Side-chain swaps in a minibinder for a WYL domain-containing protein

The target is a WYL domain-containing protein from Collinsella sp. AF33-16.

Target sequence: MGHSVCRISYRSMDDARPRERLVDPLRITANGDQTYLIAWDIAVDEQRTYRMDKIEGLALTEDSVVPHAPDVASLHDSLARTQRSAKLLMPFDMAEHLDWAGITLIERSGTDMATVTVHYGSERWLLSQIIAAGGAIRILDDPALSKRLCDMAKTLVCPL

Starting binder, the first baseline: SKKRRKRLKKRLKKLINFLEQLEAMYEEAKEDGDKELRELVKQEASEVMKYIEALLKELEDDDDDEEVKKLMKRFKKVLEKLKKQ

Predicted structure:
Amino acid sequence: MGHSVCRISYRSMDDARPRERLVDPLRITANGDQTYLIAWDIAVDEQRTYRMDKIEGLALTEDSVVPHAPDVASLHDSLARTQRSAKLLMPFDMAEHLDWAGITLIERSGTDMATVTVHYGSERWLLSQIIAAGGAIRILDDPALSKRLCDMAKTLVCPL
Amino acid sequence: SKKRRKRLKKRLKKLINFLEQLEAMYEEAKEDGDKELRELVKQEASEVMKYIEALLKELEDDDDDEEVKKLMKRFKKVLEKLKKQ
């Protein structure tokens, strides 16, 4: 599977003239009367959203790209349809390095802590992650989920 | 570039995590008899595997990248779980 890098000429609202960008197109989406290009911007190495009516020029280049990962918003949408959310307290450094797909919000909580909002598809998966963190992660404002974590932890401990 | 590799590895970590969650969802849907969710999860997992494989291929040209080696092992582990039904 191969993609061609596109050169676009894009005029943002505050620019006096369009700027050229190299992008890897991912998809086109519509919202209301507007059509958007979702693409990976090569120079900044990030996914960006471009309004189609602000693209003044588009050309394919001869460069091929390795496919970039799917839109993170699409991954969250799939999880949201089948899942609940949780609020978790953890060290801020841990929160910044999480590789969880369903994170929708990270908020600082004081100097060293963060509150993370995560959508999850499997409670079993979530609870196993909390256990693996060795006590660094705490569940906020959900006594039922906290009880189920305790119940899972009891299955891991065998009385002598 | 070095910056590009860092972002690709970050993206790869999230995709592998998503696949791990999908595997758990699949097992739960199977236990619950939820045929529609099971098929949705199976479809999503197949797509995610394609992207993970593409990213690993892009990153495999540096044999000294221990983080990529760990990610490959992590991916293989979830694949084994998906094959066991």

Every structure and change in binding described here is predicted by computation, not measured.

1. The first candidate is Asn17→Phe/Phe18→Val/Tyr51→Asn/Leu55→Val. On binder helix 1, Asn17 touches target Asp99, Trp100 and Ala101, and Phe18 meets Leu75 and Ala101. On helix 2, Tyr51 lies along target residues 67–70, while Leu55 has no steady partner. The predicted effect is strongly negative. No reliable binding arrangement emerges, perhaps because two contacting rings are removed, though no single swap can be blamed.

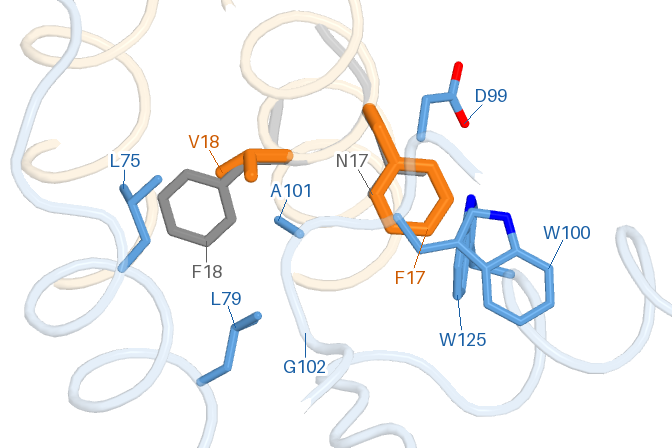
Asn17→Phe/Phe18→Val overlaid on the baseline pose, with old side chains gray, new ones orange and target residues, including Leu75, Asp99 and Ala101, blue. In every panel, a dashed line is a polar contact in that particular model; a bond that most other predictions lack is treated as absent in the text.

2. Gln21→Tyr changes a helix 1 residue resting against target Trp125. Here the predicted effect is negative. The tyrosine adds hydrogen bonds to target His76 and the Gly121 backbone, but binder Lys13 and Asn17 lose packing around target Asp99. In this setting, accommodating the ring may cost more than it returns.

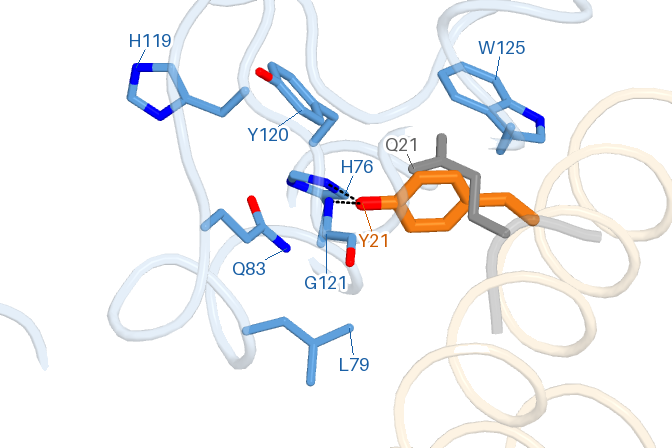
Gln21→Tyr with target His76, Gly121 and Trp125.

3. Glu28→Asn replaces a helix 1 acid that hydrogen-bonds to target Ser122 and forms a salt bridge with Arg124. A large negative effect is predicted. The binder cannot be placed with confidence, suggesting that the charge pair helps anchor it.

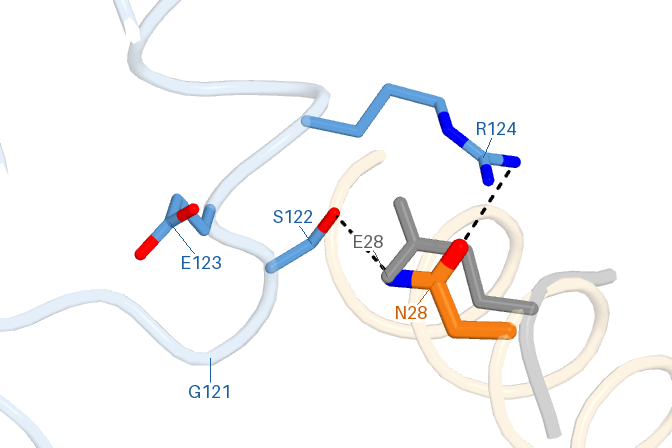
Glu28→Asn with target Ser122 and Arg124.

4. Leu37→Ile alters a helix 2 residue with no lasting target contact. The predicted effect is neutral, and the baseline stays. Isoleucine finds no partner either, which probably explains the tolerance.

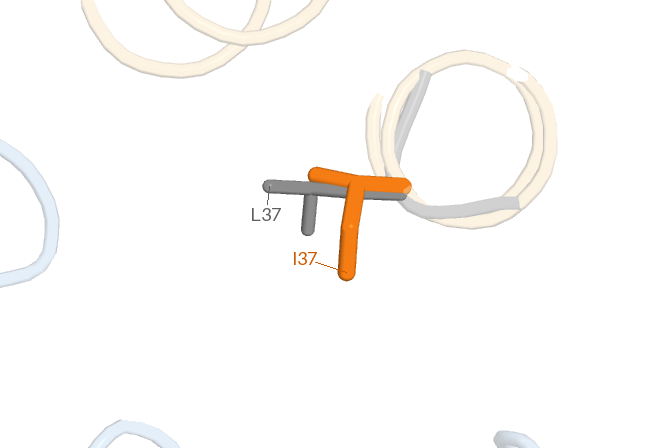
Leu37→Ile, with the old binder overlaid on the new pose and no target residue nearby.

5. Glu31→Met removes another helix 1 acid paired with target Arg124. Its predicted effect is negligible. Methionine makes no steady contact, so this salt bridge appears more dispensable than that of binder Glu28.

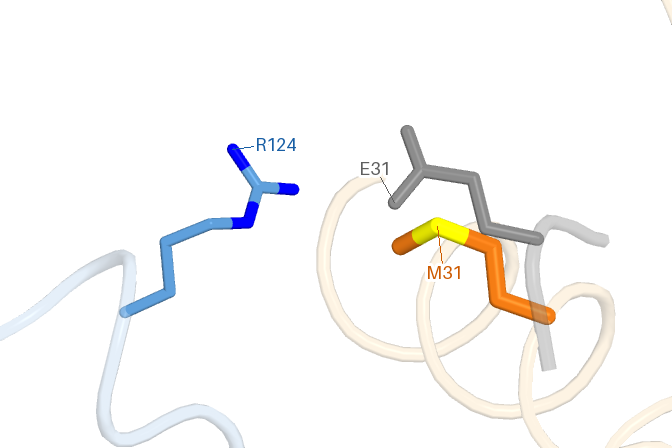
Glu31→Met with target Arg124.

6. Arg11→Lys/Phe18→His/Gln21→Tyr runs along helix 1. Arg11 touches target Trp40 and bonds to the Ala69 and Pro70 backbone; Phe18 meets target Leu75 and Ala101, and Gln21 target Trp125. The effect is predicted to be strongly negative, with no dependable pose. Losing arginine's branched hydrogen-bonding group or making position 18 less hydrophobic could contribute.

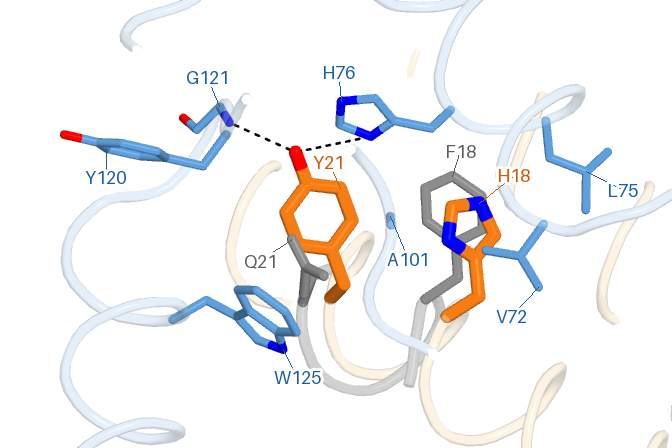
Phe18→His/Gln21→Tyr with target Leu75, His76 and Trp125.

7. Leu55→Tyr enlarges a helix 2 residue that lacks a steady target contact. The predicted effect is strongly positive, and this candidate becomes the baseline. Tyrosine packs against target Ala69 and hydrogen-bonds to its backbone, while binder Arg11 gains a salt bridge to target Asp71. The longer, hydroxyl-tipped side chain apparently reaches a loop that leucine cannot.

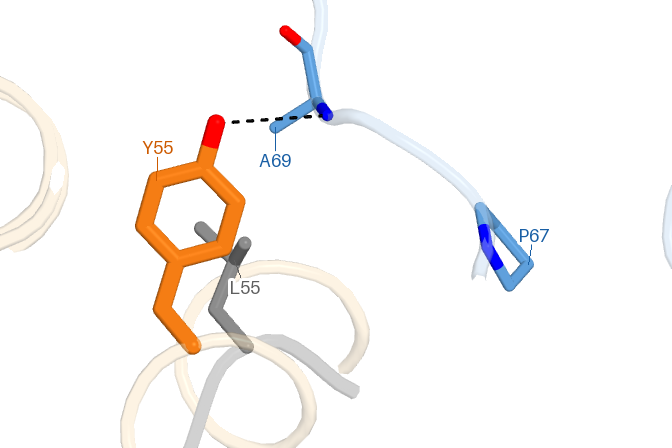
Leu55→Tyr with target Pro67 and Ala69.

8. Asn17→Tyr replaces a small amide that touches target Asp99 and Trp100 and bonds to the Ala101 backbone. This has a strongly negative predicted effect. The ring reaches target Gly102, His119 and Trp125, while binder Arg11 loses its bonds to target Ala69 and Asp71. Bulk here may shift the whole helix.

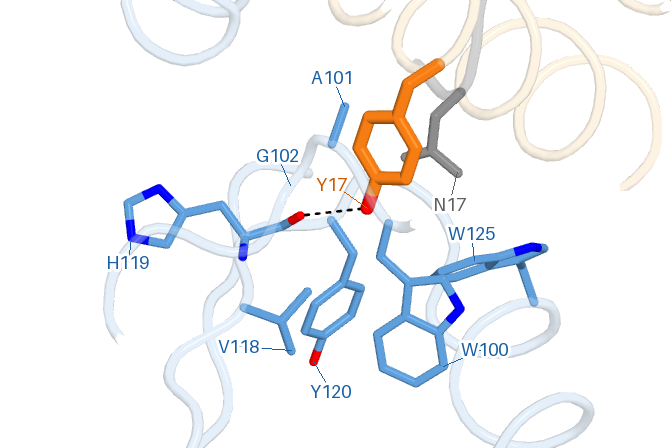
Asn17→Tyr with target Ala101, His119 and Trp125.

9. Next comes Ile16→Val/Phe18→Tyr/Gln21→Tyr/Glu58→Ala. Ile16 has no steady partner, and Phe18 sits among target Val72, Leu75, His76 and Ala101. Gln21 meets target Trp125, and Glu58, on helix 2, target Val66. The predicted effect is sharply negative. No trustworthy pose results, so contacts cannot identify the cause.

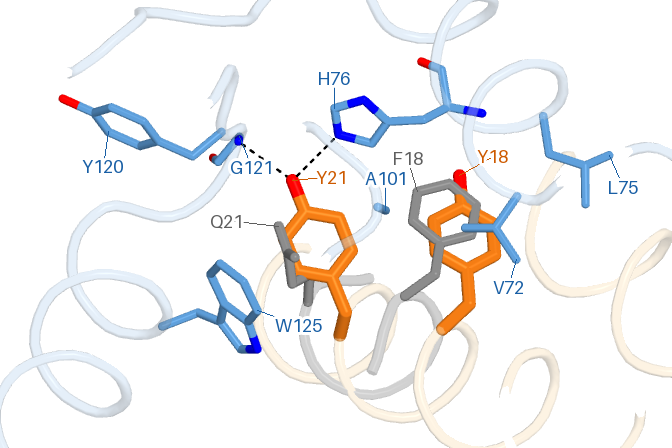
Phe18→Tyr/Gln21→Tyr with target Val72, His76 and Trp125.

10. In Lys13→Phe/Glu27→Leu/Glu31→Asp, all on helix 1, Lys13 grazes target Asp99, while Glu27 brushes target Arg124 and Glu31 pairs with it. A strongly negative effect is predicted. Phe13 packs against target Asp99 and Asp31 keeps the salt bridge, but bonds to target Ala69, Asp71 and Ser78 disappear. The local contacts do not explain these distant losses.

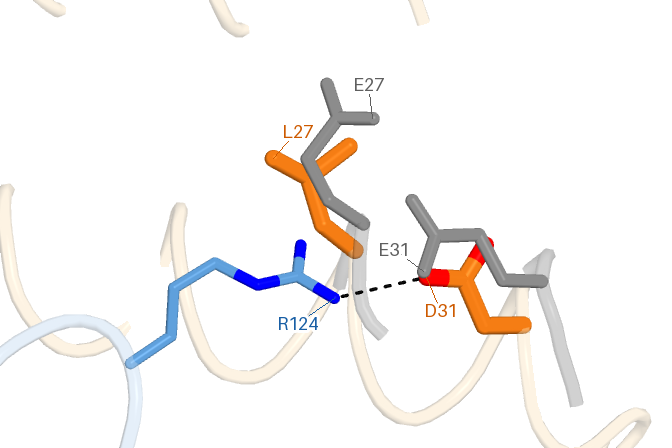
Glu27→Leu/Glu31→Asp with target Arg124.

11. Leu22→Lys/Met25→Asn/Glu31→Met also alters helix 1. Leu22 skims target Leu79, Met25 lies against target Leu79, Gly121 and Ser122, and Glu31 pairs with target Arg124. The predicted effect is negative and large. Lys22 hardly engages, and Asn25 bonds to the target's Gly121 backbone but leaves Leu79. Since Glu31→Met alone was neutral, lost hydrophobic character at 22 and 25 is the likelier cause.

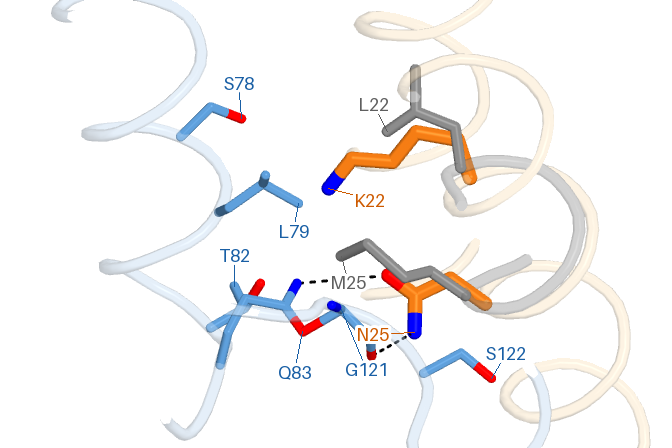
Leu22→Lys/Met25→Asn with target Leu79, Thr82 and Gly121.

12. Arg7→Lys changes a helix 1 residue that packs and pairs with target Asp45. Essentially no effect is predicted. Lysine retains the salt bridge, so either positive side chain seems sufficient.

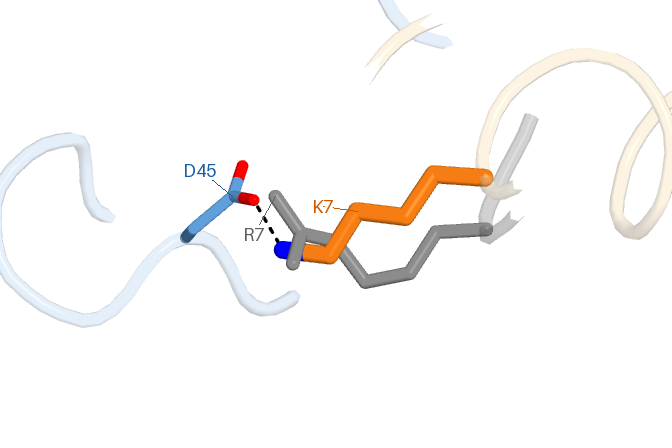
Arg7→Lys with target Asp45.

13. Phe18→Tyr/Ala24→Tyr/Glu58→Ala spans two helices. Phe18 contacts target Val72, Leu75, His76 and Ala101; Ala24 just reaches target Ser122 and Trp125; Glu58 touches target Val66. The predicted effect is positive, and all three swaps enter the baseline. Tyr18 keeps its packing and hydrogen-bonds to target His76, Tyr24 lies against target Arg124 and Trp125, and Ala58 retains its contact. Either tyrosine could supply the gain.

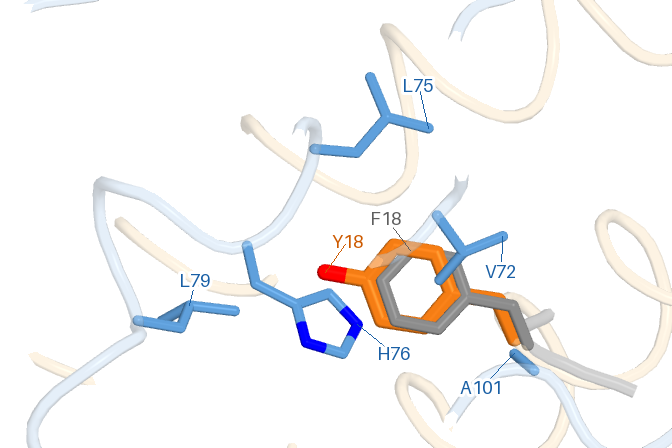
Phe18→Tyr with target Val72, Leu75, His76 and Ala101.

14. In Leu15→Ile/Leu40→Ile/Glu47→Tyr, Leu15 on helix 1 touches target Ala69. On helix 2, Leu40 grazes target Ser78 and Leu79, and Glu47 pairs with target Arg27. Overall the predicted effect is neutral, leaving the baseline unchanged. Ile15 keeps its contact, Ile40 packs more closely, and Tyr47 trades the salt bridge for a bond to the target's Leu26 backbone. Gains and losses may cancel.

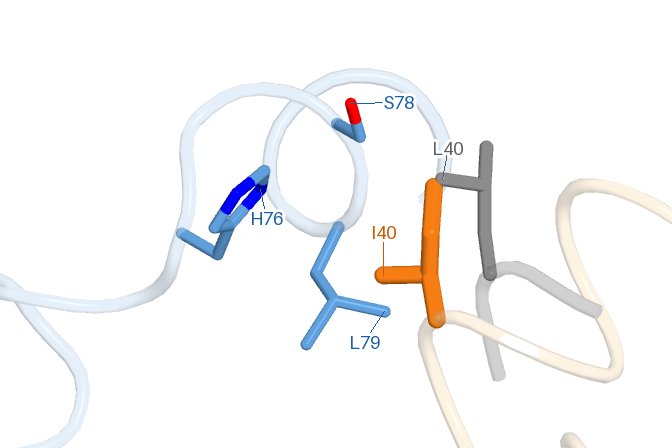
Leu40→Ile with target Ser78 and Leu79.

15. Asn17→Ser/Gln21→Asp/Tyr24→Ala/Ala58→Glu includes two reversions. Asn17 contacts target residues 99–101, Gln21 and Tyr24 share target Trp125, and Ala58 meets target Val66. A negative effect is predicted. Asp21 gains bonds to the target backbone at Gly121 and Ser122, but Ser17 retains only target Asp99, and Ala24 no longer reaches target Arg124. The smaller side chains plausibly give up too much contact.

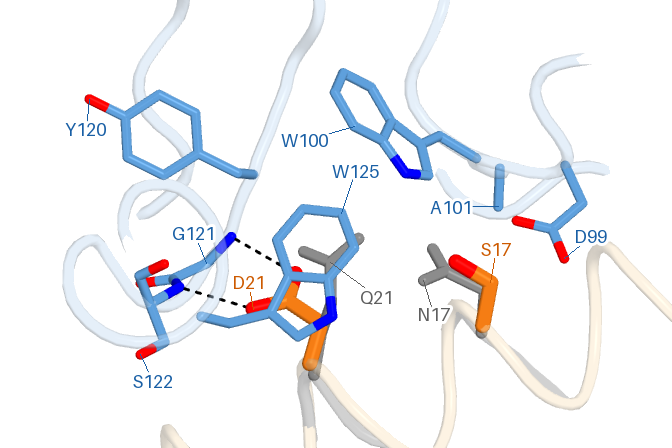
Asn17→Ser/Gln21→Asp with target Asp99, Gly121 and Ser122.

16. Val48→Ala trims a helix 2 residue in glancing contact with target Leu75. The predicted effect is neutral. Alanine loses that contact, which apparently contributes little.

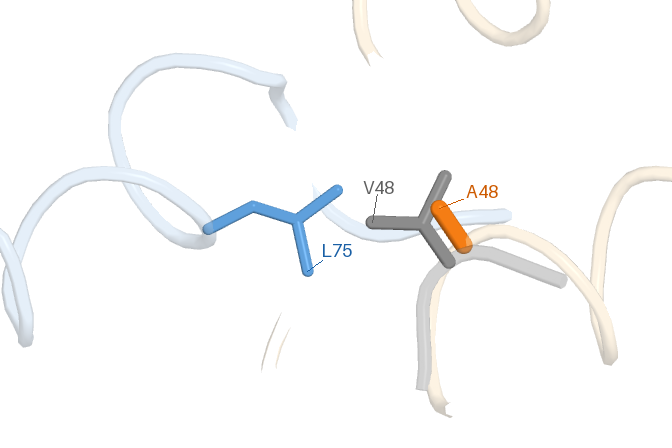
Val48→Ala with target Leu75.

17. In Gln21→Tyr/Glu27→Gln/Glu28→Asp/Leu40→Glu, Gln21 touches target Trp125, Glu27 has no steady partner, Glu28 holds target Ser122 and Arg124, and Leu40 brushes target Ser78 and Leu79. The predicted effect is positive, making this the baseline. Tyr21 bonds to target His76 and Gly121, Asp28 preserves the hydrogen bond and salt bridge, and Glu40 packs against target Leu79 and bonds to the Ala80 backbone. Because Gln21→Tyr alone was negative, the gain probably depends on its companions or on swaps already adopted.

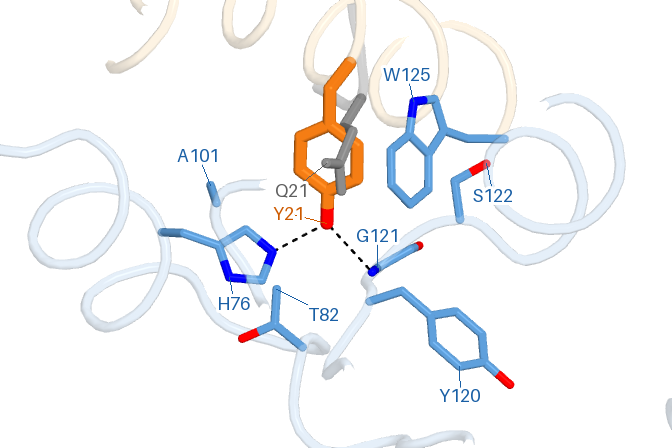
Gln21→Tyr with target His76, Gly121 and Trp125.

Candidate 17 is the best overall, with a confidently modelled interface and a strongly positive predicted effect relative to the start. It carries Phe18→Tyr/Gln21→Tyr/Ala24→Tyr/Glu27→Gln/Glu28→Asp/Leu40→Glu/Leu55→Tyr/Glu58→Ala.

Final sequence: SKKRRKRLKKRLKKLINYLEYLEYMYQDAKEDGDKELREEVKQEASEVMKYIEAYLKALEDDDDDEEVKKLMKRFKKVLEKLKKQ

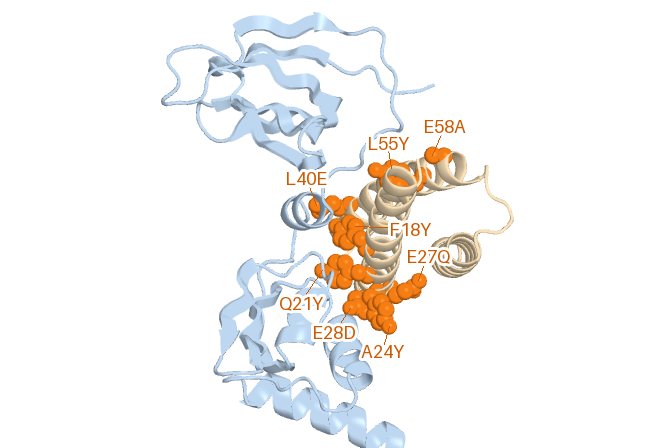
The final complex, with the target pale blue, the binder pale orange and side chains that differ from the start as orange spheres.

The predictions favor a binder that presents aromatic side chains from two helices, flanked by charge pairs. The clearest gain is tyrosine at binder position 55, which joins Tyr51 along the target's 66–70 loop. An acid at 28, either Glu or Asp, suits target Ser122 and Arg124, while Arg7 and Arg11 face target Asp45. With support only from combined swaps, the predictions also favor tyrosines at 18, 21 and 24 around target His76 and Trp125, and Met25 and Glu40 against target Leu79.

Binder position 17 fares best as the compact, polar asparagine. The predictions argue against a ring there or removing the charge at 28 and, less certainly, against polar replacements at 22 and 25 or losing the rings at 18 and 51. Positions 7, 31, 37 and 48 tolerate the single swaps tried, without predicted gain.